# Mutations in an antibody Fv against a cupin domain protein

The target is an RmlC-type cupin domain-containing protein from Pseudomonadota.

Target sequence: MIVDENMPNLADIKPEDRRVSNIRNGKFVTLISDGVEDGSVLQLNDDKPLGTGFHIYRMAAGETTVAHQHASDEEFYIIEGDIIDHDVTRYGAGDLVWLRKGTEHTSYSPNGCLIVVYLEA

Starting Fv: VH: EVQLVQSGAEVKKPGESLKISCKGSGYTSKHQFIGWVRQMPGKGLEWMGIINVNYSATRYSPSFQGQVTISADKSITTAYLQWSSLKASDTAMYYCARLGDKINAWYWGQGTLVTVSS VL: DIVMTQTPLSSPVTLGQPASISCRSSQSLSGEFGDYAVSWLQQRPGQPPRLLIYDTSNRLSGVPDRFSGSGAGTDFTLKISRVEAEDVGVYYCMQSVGAPPTFGGGTKVEIK

Structure prediction before any mutation:
């Protein structure tokens, strides 16, 4: 047994147990919803369906999201850009947003946006 | 090509109701954001509120909340601005504007002059 | 609300000379998607506003190249390199990044 003197003796995290990417040079993958392109995502946890769990979502200028009714809460943080929900609610950089499960929305991004998203499958 | 056509000028008396319109054409977006802007004589531009025509969802600027009604008829791609009881201070030019499809900027209608006098 | 402070209030200009109009926002409009947050409008006498510049620096199709926009953060500028008689009117800056959209107070450009 390892005895802690002042610092815990912790094993190195194995290479297969860690993934890191940076939004500046990460590989975004096109998200397809209902057969239509629905932005793109940077998602490291490939055990989750694309566009679920924790991921970064990107919209190009002038794009509209595909409307979905969420089976779980959706939480997101606007890193940069803008987005306007169908009910005219506008979000900008620095906004933290929670949408209760069962809500349905579709959004438009005039300038494009970059968003951190959490959405359970 | 996106075009916005507003209803004609109005001359009204205080206390009368009024509904003016803004008809759009050339829409390509699933979202049709139309805003209404007031310009009082000799003054600048004031944003009154925005409606998503496709969903009839409206947000008012605080100073206009409860003072006017913004509504839409999606079937004819038209937004409306309505007063239940006009005041002389409502005399102004009223513009509608549409948010661009791929730019964060607004295209403007020709304006509707509303004159309220006894 | 994001306040847009526009200067000068009036810009009398000799025909053929440049004009410069400034707009300052009460909070930064910058980010990774650049300074795409400000538009410039021209309102000629008796006419509706006309979009000239969108996303800070992009001229709308059909706008003469003597108009240019620039800026970042809180400071934005519209320049007219050589004022022509048709440029007389009031110019407004506008932001629609925050809610609600807001306008500068306007700058009257006139030939002296």
């Amino acid at each position: 047994m390892i005895v802690d003197e002042n610092m815990p003796n912790l094993a190195d995290i194995k290479p297969e147990d860690r993934r890191v990417s940076n939004i500046r040079n990460g590989k975004f993958v096109t998200l397809i919803s209902d057969g239509v392109e629905d932005g793109s995502v940077l998602q490291l946890n490939d055990d989750k369906p694309l566009g679920t769990g924790f991921h970064i979502y990107r919209m190009a200028a002038g794009e509209t999201t595909v409307a979905h009714q969420h089976a779980s809460d959706e939480e997101f943080y606007i890193i940069e850009g803008d987005i306007i929900d169908h009910d005219v609610t506008r979000y900008g950089a620095g906004d933290l947003v929670w949408l209760r499960k069962g809500t349905e929305h579709t959004s438009y991004s005039p300038n494009g946006c970059l968003i951190v998203v959490y959405l359970e499958a | 090509e996106v075009q916005l056509v507003q209803s004609g000028a109005e001359v009204k008396k205080p206390g009368e109701s009024l509904k003016i319109s803004c008809k759009g054409s050339g829409y390509t977006s699933k979202h049709q954001f139309i805003g209404w802007v007031r310009q009082m004589p000799g003054k600048g531009l004031e944003w009154m509120g925005i409606i998503n025509v496709n969903y009839s969802a409206t947000r008012y600027s605080p100073s206009f909340q409860g003072q006017v009604t913004i509504s839409a008829d999606k079937s004819i791609t038209t937004a409306y601005l309505q007063w239940s009881s006009l005041k002389a201070s409502d005399t102004a030019m009223y513009y509608c504007a549409r948010l661009g499809d791929k730019i964060n900027a607004w295209y403007w209608g020709q304006g509707t002059l509303v004159t309220v006098s006894s | 609300d994001i306040v847009m402070t526009q200067t000068p209030l009036s810009s009398p200009v000799t025909l053929g000379q440049p004009a410069s109009i400034s707009c300052r926002s009460s909070q930064s409009l910058s980010g990774e998607f650049g300074d795409y947050a400000v538009s410039w409008l021209q309102q000629r006498p008796g006419q509706p506003p006309r979009l000239l510049i969108y996303d800070t620096s992009n001229r709308l199709s059909g706008v003469p190249d003597r108009f240019s926009g620039s800026g970042a953060g809180t400071d934005f500028t519209l320049k007219i390199s050589r004022v022509e008689a048709e440029d007389v009117g009031v110019y407004y800056c506008m932001q629609s990044v925050g809610a609600p959209p807001t306008f500068g107070g306007g700058t009257k450009v006139e030939i002296k």

All binding outcomes are computed from predicted structures, and nothing here is measured.

## CDR-H2 and CDR-H3

The first design carries VH A57G in CDR-H2 (numbering is sequential along each chain, and residues without a VH or VL prefix are the target's). The starting Fv is the template, meaning the best design so far, but its placement is too uncertain to assign contacts to the alanine. The prediction is that the mutation reduces binding. The mutant is not reliably placed either, so no contact explains the loss.

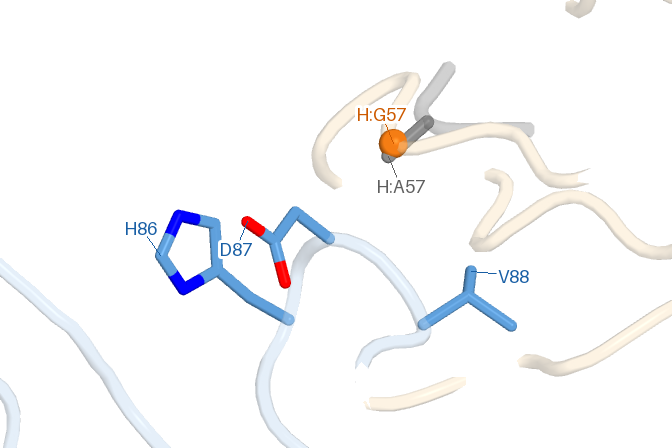
VH A57G is shown with H86, D87 and V88, with the old side chain in gray, the new one in orange and target residues in blue. These views use one predicted model apiece and draw its polar contacts as dashes; a bond that most other predictions lack is treated as absent in the text.

VH Y55K exchanges a CDR-H2 tyrosine, also without known partners, for a flexible, positively charged lysine. Against the target, this makes for a worse predicted binder. The binding mode remains unresolved, leaving the cause open.

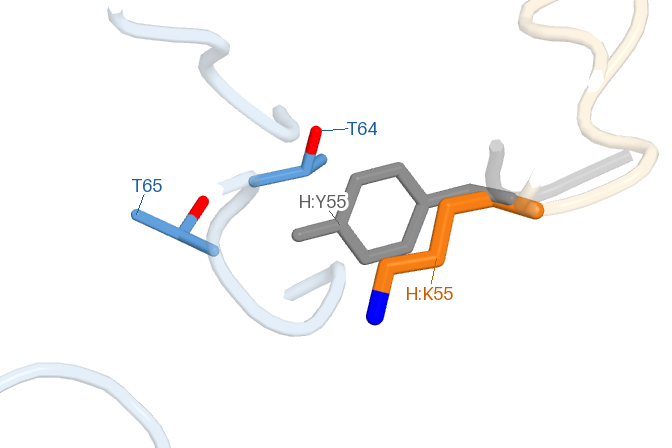
VH Y55K is shown with T64 and T65, with the template laid onto the mutant's pose.

VH N104S shortens a polar CDR-H3 side chain whose contacts are likewise undefined. The mutation is predicted to render the Fv less potent at binding. Again there is no dependable geometry to interpret, and the starting Fv remains the template.

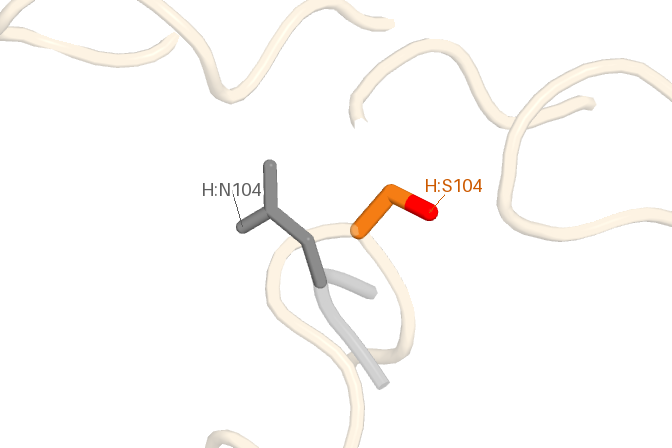
VH N104S is shown with the template laid onto the mutant's pose and no target residue near enough to draw.

## CDR-L1 and the aromatic residues of VH

VL G34V adds a branched, hydrophobic side chain at a CDR-L1 glycine with no assignable contacts. The computed result is enhanced binding, and this design becomes the template. The Fv now adopts a defined pose, in which VL V34 lies against E80, G81, N111, G112 and C113 and makes a backbone hydrogen bond to E80. Valine probably fills the space between these two target segments, and it may also stiffen the loop.

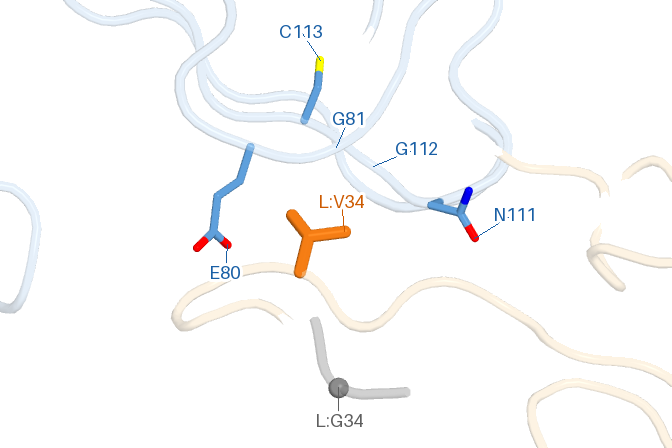
VL G34V is shown with E80, G81, N111, G112 and C113, with the previous Fv laid onto the new pose.

The next design combines VH Y55N and VL Y36Q, turning two tyrosines into amides. In the template, VH Y55 rests on H86 and T106, while VL Y36 sits against G81 and hydrogen bonds to its backbone. The pair makes for a far worse predicted binder. The Fv can no longer be placed reliably. The smaller amides may fail to replace the broad ring surfaces, although the two effects cannot be separated.

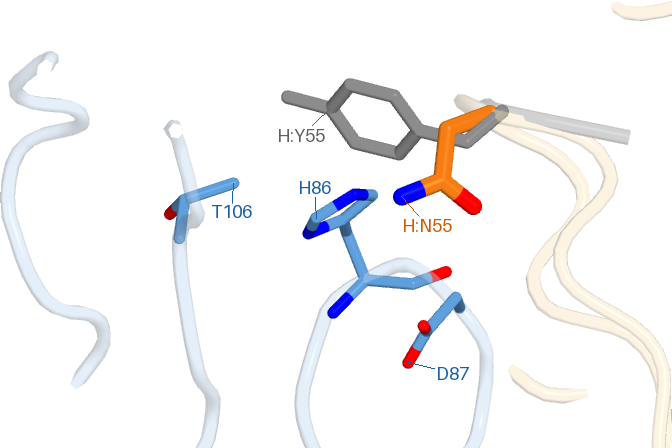
VH Y55N is shown with H86, D87 and T106, with the mutant laid onto the template's pose.

VH F33M replaces a CDR-H1 ring that contacts I84 and Y108. In the model, the mutation renders the Fv a less potent binder. Methionine keeps I84 but loses Y108, and VH K30 loses its contact with T64. A flexible hydrophobic chain apparently suffices for the isoleucine, whereas the target's tyrosine seems to prefer an aromatic partner.

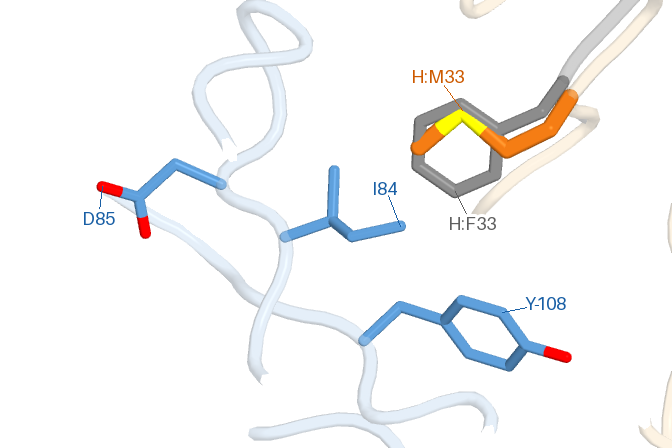
VH F33M is shown with I84, D85 and Y108.

VL V34L lengthens the side chain that touches E80, G81, N111, G112 and C113. The predicted effect is reduced binding. Leucine retains E80, including the backbone hydrogen bond, and C113, but gives up G81, N111 and G112. The backbone hydrogen bond from VL A37 to N111 also disappears. Shape therefore seems to matter beyond hydrophobicity: valine branches next to the backbone, which may suit a shallow, glycine-lined surface better.

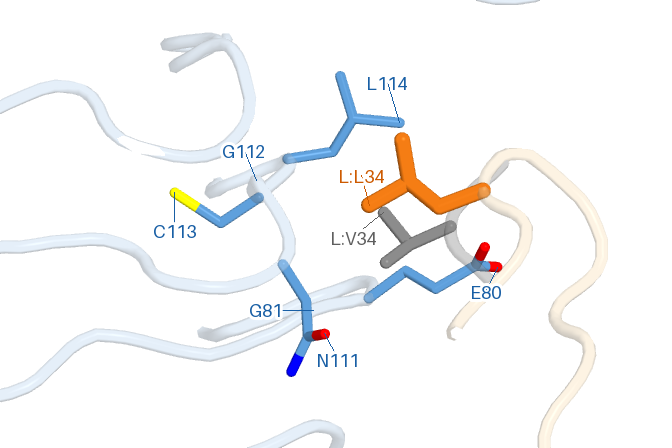
VL V34L is shown with E80, G81, N111, G112, C113 and L114.

## Ring and polar contacts across both chains

VH H31K, VH K102Y and VL F33N enter together. VH H31 contacts T64, H86, T106, S107 and Y108, with a hydrogen bond to T106, whereas VH K102 only grazes G62. VL F33 covers I23, R24, E80 and L114 and makes a backbone hydrogen bond to E80. Against the target, the combination makes for a much worse binder in the prediction. No reliable pose remains. Removing two well-embedded rings is a plausible cause, but no single mutation can be blamed.

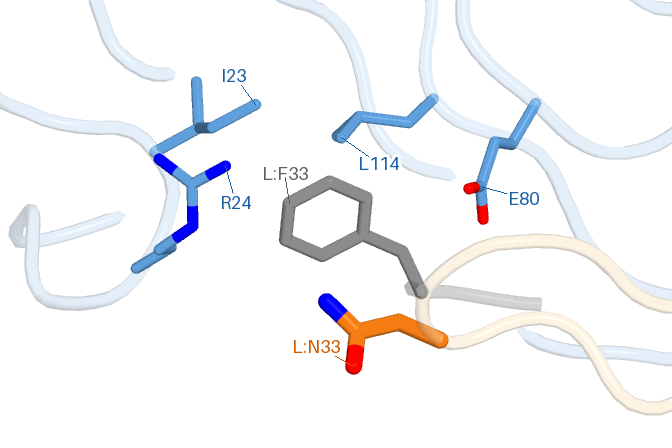
VL F33N is shown with I23, R24, E80 and L114, with the mutant laid onto the template's pose.

VH N52Q and VH N104I alter two asparagines. VH N52 lies against H86 and hydrogen bonds to its backbone, while VH N104 touches P110 and hydrogen bonds to N111. Together the mutations are expected to render the Fv less potent at binding. Glutamine merely brushes H86 and V88, isoleucine keeps only P110, and VH I50 loses contact with V88. The loss of both hydrogen bonds may explain the result: glutamine is probably too long for the original geometry, and isoleucine has no polar side-chain group.

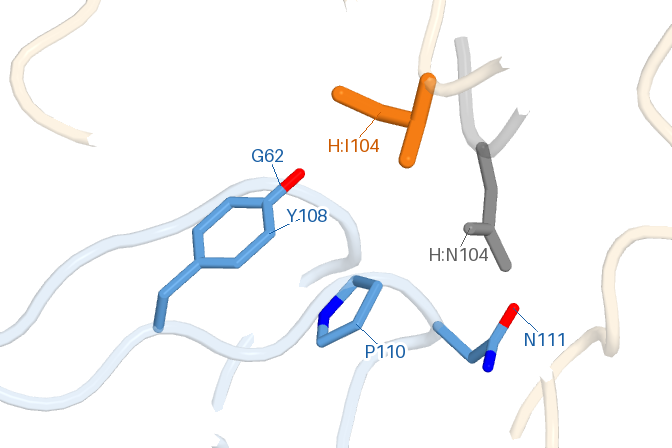
VH N104I is shown with G62, Y108, P110 and N111.

Another design carries VH F33V, VH Y55T and VL A99Y. In the template, VH F33 meets I84 and Y108, VH Y55 meets H86 and T106, and VL A99 in CDR-L3 meets R90. The calculation indicates sharply reduced binding. The pose becomes too uncertain to read new contacts. The short VH side chains may leave gaps, or the new tyrosine may crowd R90.

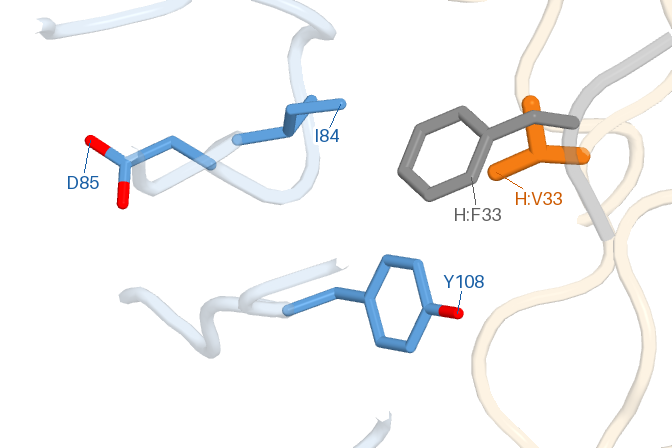
VH F33V is shown with I84, D85 and Y108.

VH K30S, VH R59I and VL D35Y each remove a charge. VH K30 rests on T64, VH R59 lies along V88 and hydrogen bonds to T89, and VL D35 scarcely reaches N111. The set makes for a worse modelled binder, so the template still carries only VL G34V. Serine has just a faint contact with T64, isoleucine keeps V88 without the hydrogen bond, and tyrosine remains marginal at N111. The likely cost is that VH contacts weaken with nothing gained in return.

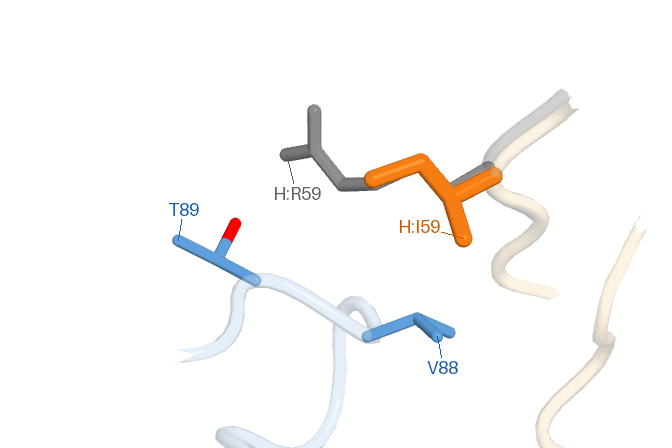
VH R59I is shown with V88 and T89.

## CDR-H3 and the VL loops

The next design joins VH I103S, VL A37G and VL A99D. VH I103 has no persistent target partner, VL A37 makes a backbone hydrogen bond to N111, and VL A99 touches R90. These mutations are predicted to render the Fv more potent at binding, and all three pass into the template. VH S103 gains a backbone hydrogen bond to Y108 and VL D99 stays against R90, while VL G37 loses N111 and VH Y55 loses T106. The smaller serine may let CDR-H3 settle closer, and aspartate may complement the charge of R90, although no salt bridge is seen. The gain cannot be assigned to any one mutation.

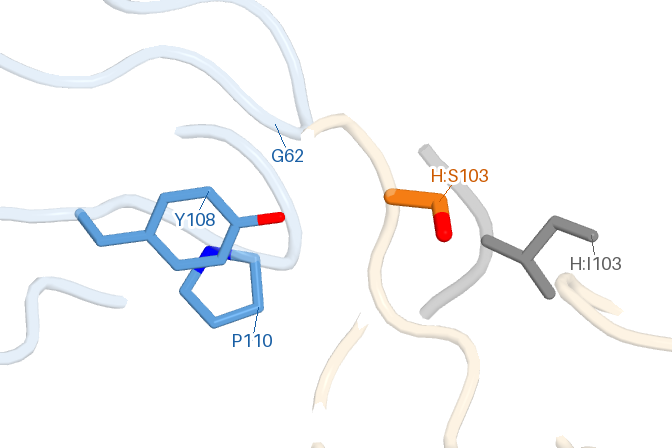
VH I103S is shown with G62, Y108 and P110.

VL V34G restores the original glycine in this template, removing the side chain that spans E80, G81 and N111 to C113. The prediction is a large drop in binding. Glycine holds no lasting contact, and the changes extend into VH. VH R59 loses a hydrogen bond to the V88 backbone, VH L99 leaves P110, and VH S103 trades its bond to Y108 for one to the P110 backbone, while VH Y55 regains T106. This spread suggests that the valine helps set the orientation of the whole Fv.

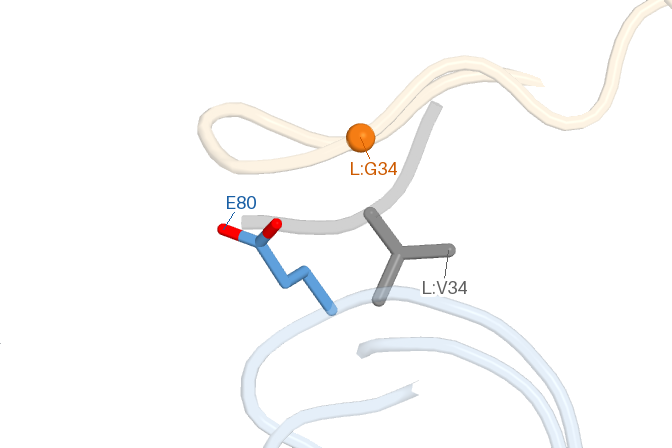
VL V34G is shown with E80, with the template laid onto the mutant's pose.

## CDR-H2 beside D87 and V88

VH A57G returns, now paired with VH T58S, so that each position loses a methyl group. In the template, VH A57 contacts D87 and VH T58 only skims V88. Against the target, the pair makes for a better predicted binder, and both mutations are kept. Each new residue touches D87 and V88 only lightly, and VH I50 loses V88, so the contacts do not explain the gain. Added loop flexibility is one possibility. However, VH A57G alone is unfavorable in the starting Fv, so any benefit presumably comes from VH T58S or depends on the changed context.

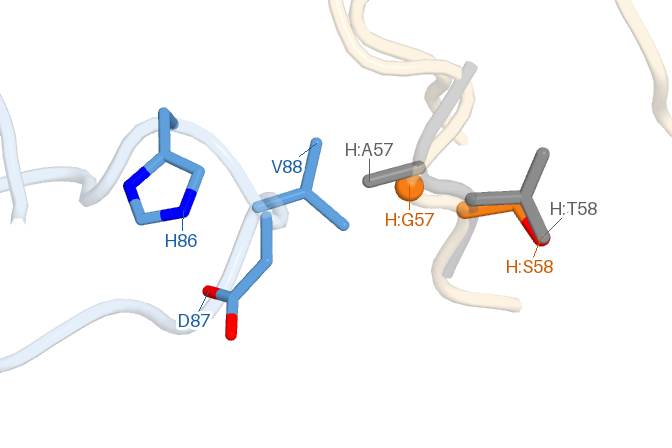
VH A57G and VH T58S are shown with H86, D87 and V88.

## The whole interface

The best design carries VH A57G, T58S and I103S together with VL G34V, A37G and A99D. It is predicted to bind far better than the starting Fv, and its interface is modelled with moderate confidence.

Final Fv: VH: EVQLVQSGAEVKKPGESLKISCKGSGYTSKHQFIGWVRQMPGKGLEWMGIINVNYSGSRYSPSFQGQVTISADKSITTAYLQWSSLKASDTAMYYCARLGDKSNAWYWGQGTLVTVSS VL: DIVMTQTPLSSPVTLGQPASISCRSSQSLSGEFVDYGVSWLQQRPGQPPRLLIYDTSNRLSGVPDRFSGSGAGTDFTLKISRVEAEDVGVYYCMQSVGDPPTFGGGTKVEIK

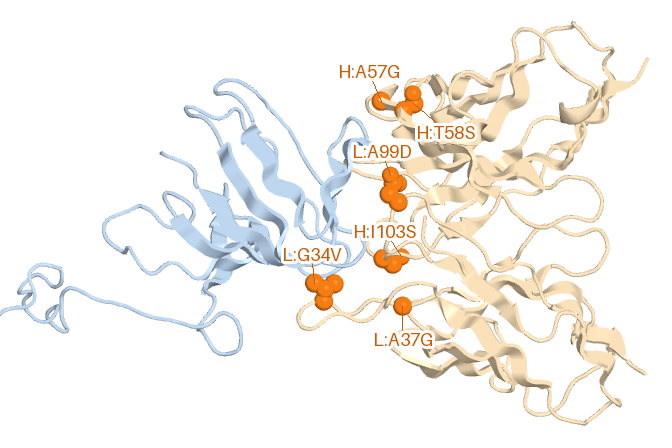
The final complex is shown with the target in pale blue, the Fv in pale orange and the side chains that differ from the start as orange spheres.

The predictions most clearly favor a compact, branched hydrophobic residue at VL 34, facing E80, G81 and N111 to C113. Valine is preferred to leucine and strongly preferred to glycine. Beside it, VL E32 forms a salt bridge with R24, a contact these designs leave untested.

The models also favor an aromatic ring at VH 33, against I84 and Y108. Combined mutations give less direct support for keeping rings at VL F33, VL Y36, VH H31 and VH Y55, short hydrogen-bonding amides at VH N52 and VH N104, and a long hydrogen-bond donor at VH R59. Small residues at VH 57, VH 58, VH 103 and VL 37, and aspartate at VL 99 near R90, are favored only as parts of combinations. The changes to avoid, by these predictions, are resizing VL V34, replacing contacting rings with smaller or more flexible side chains, and giving up side-chain hydrogen bonds to the target.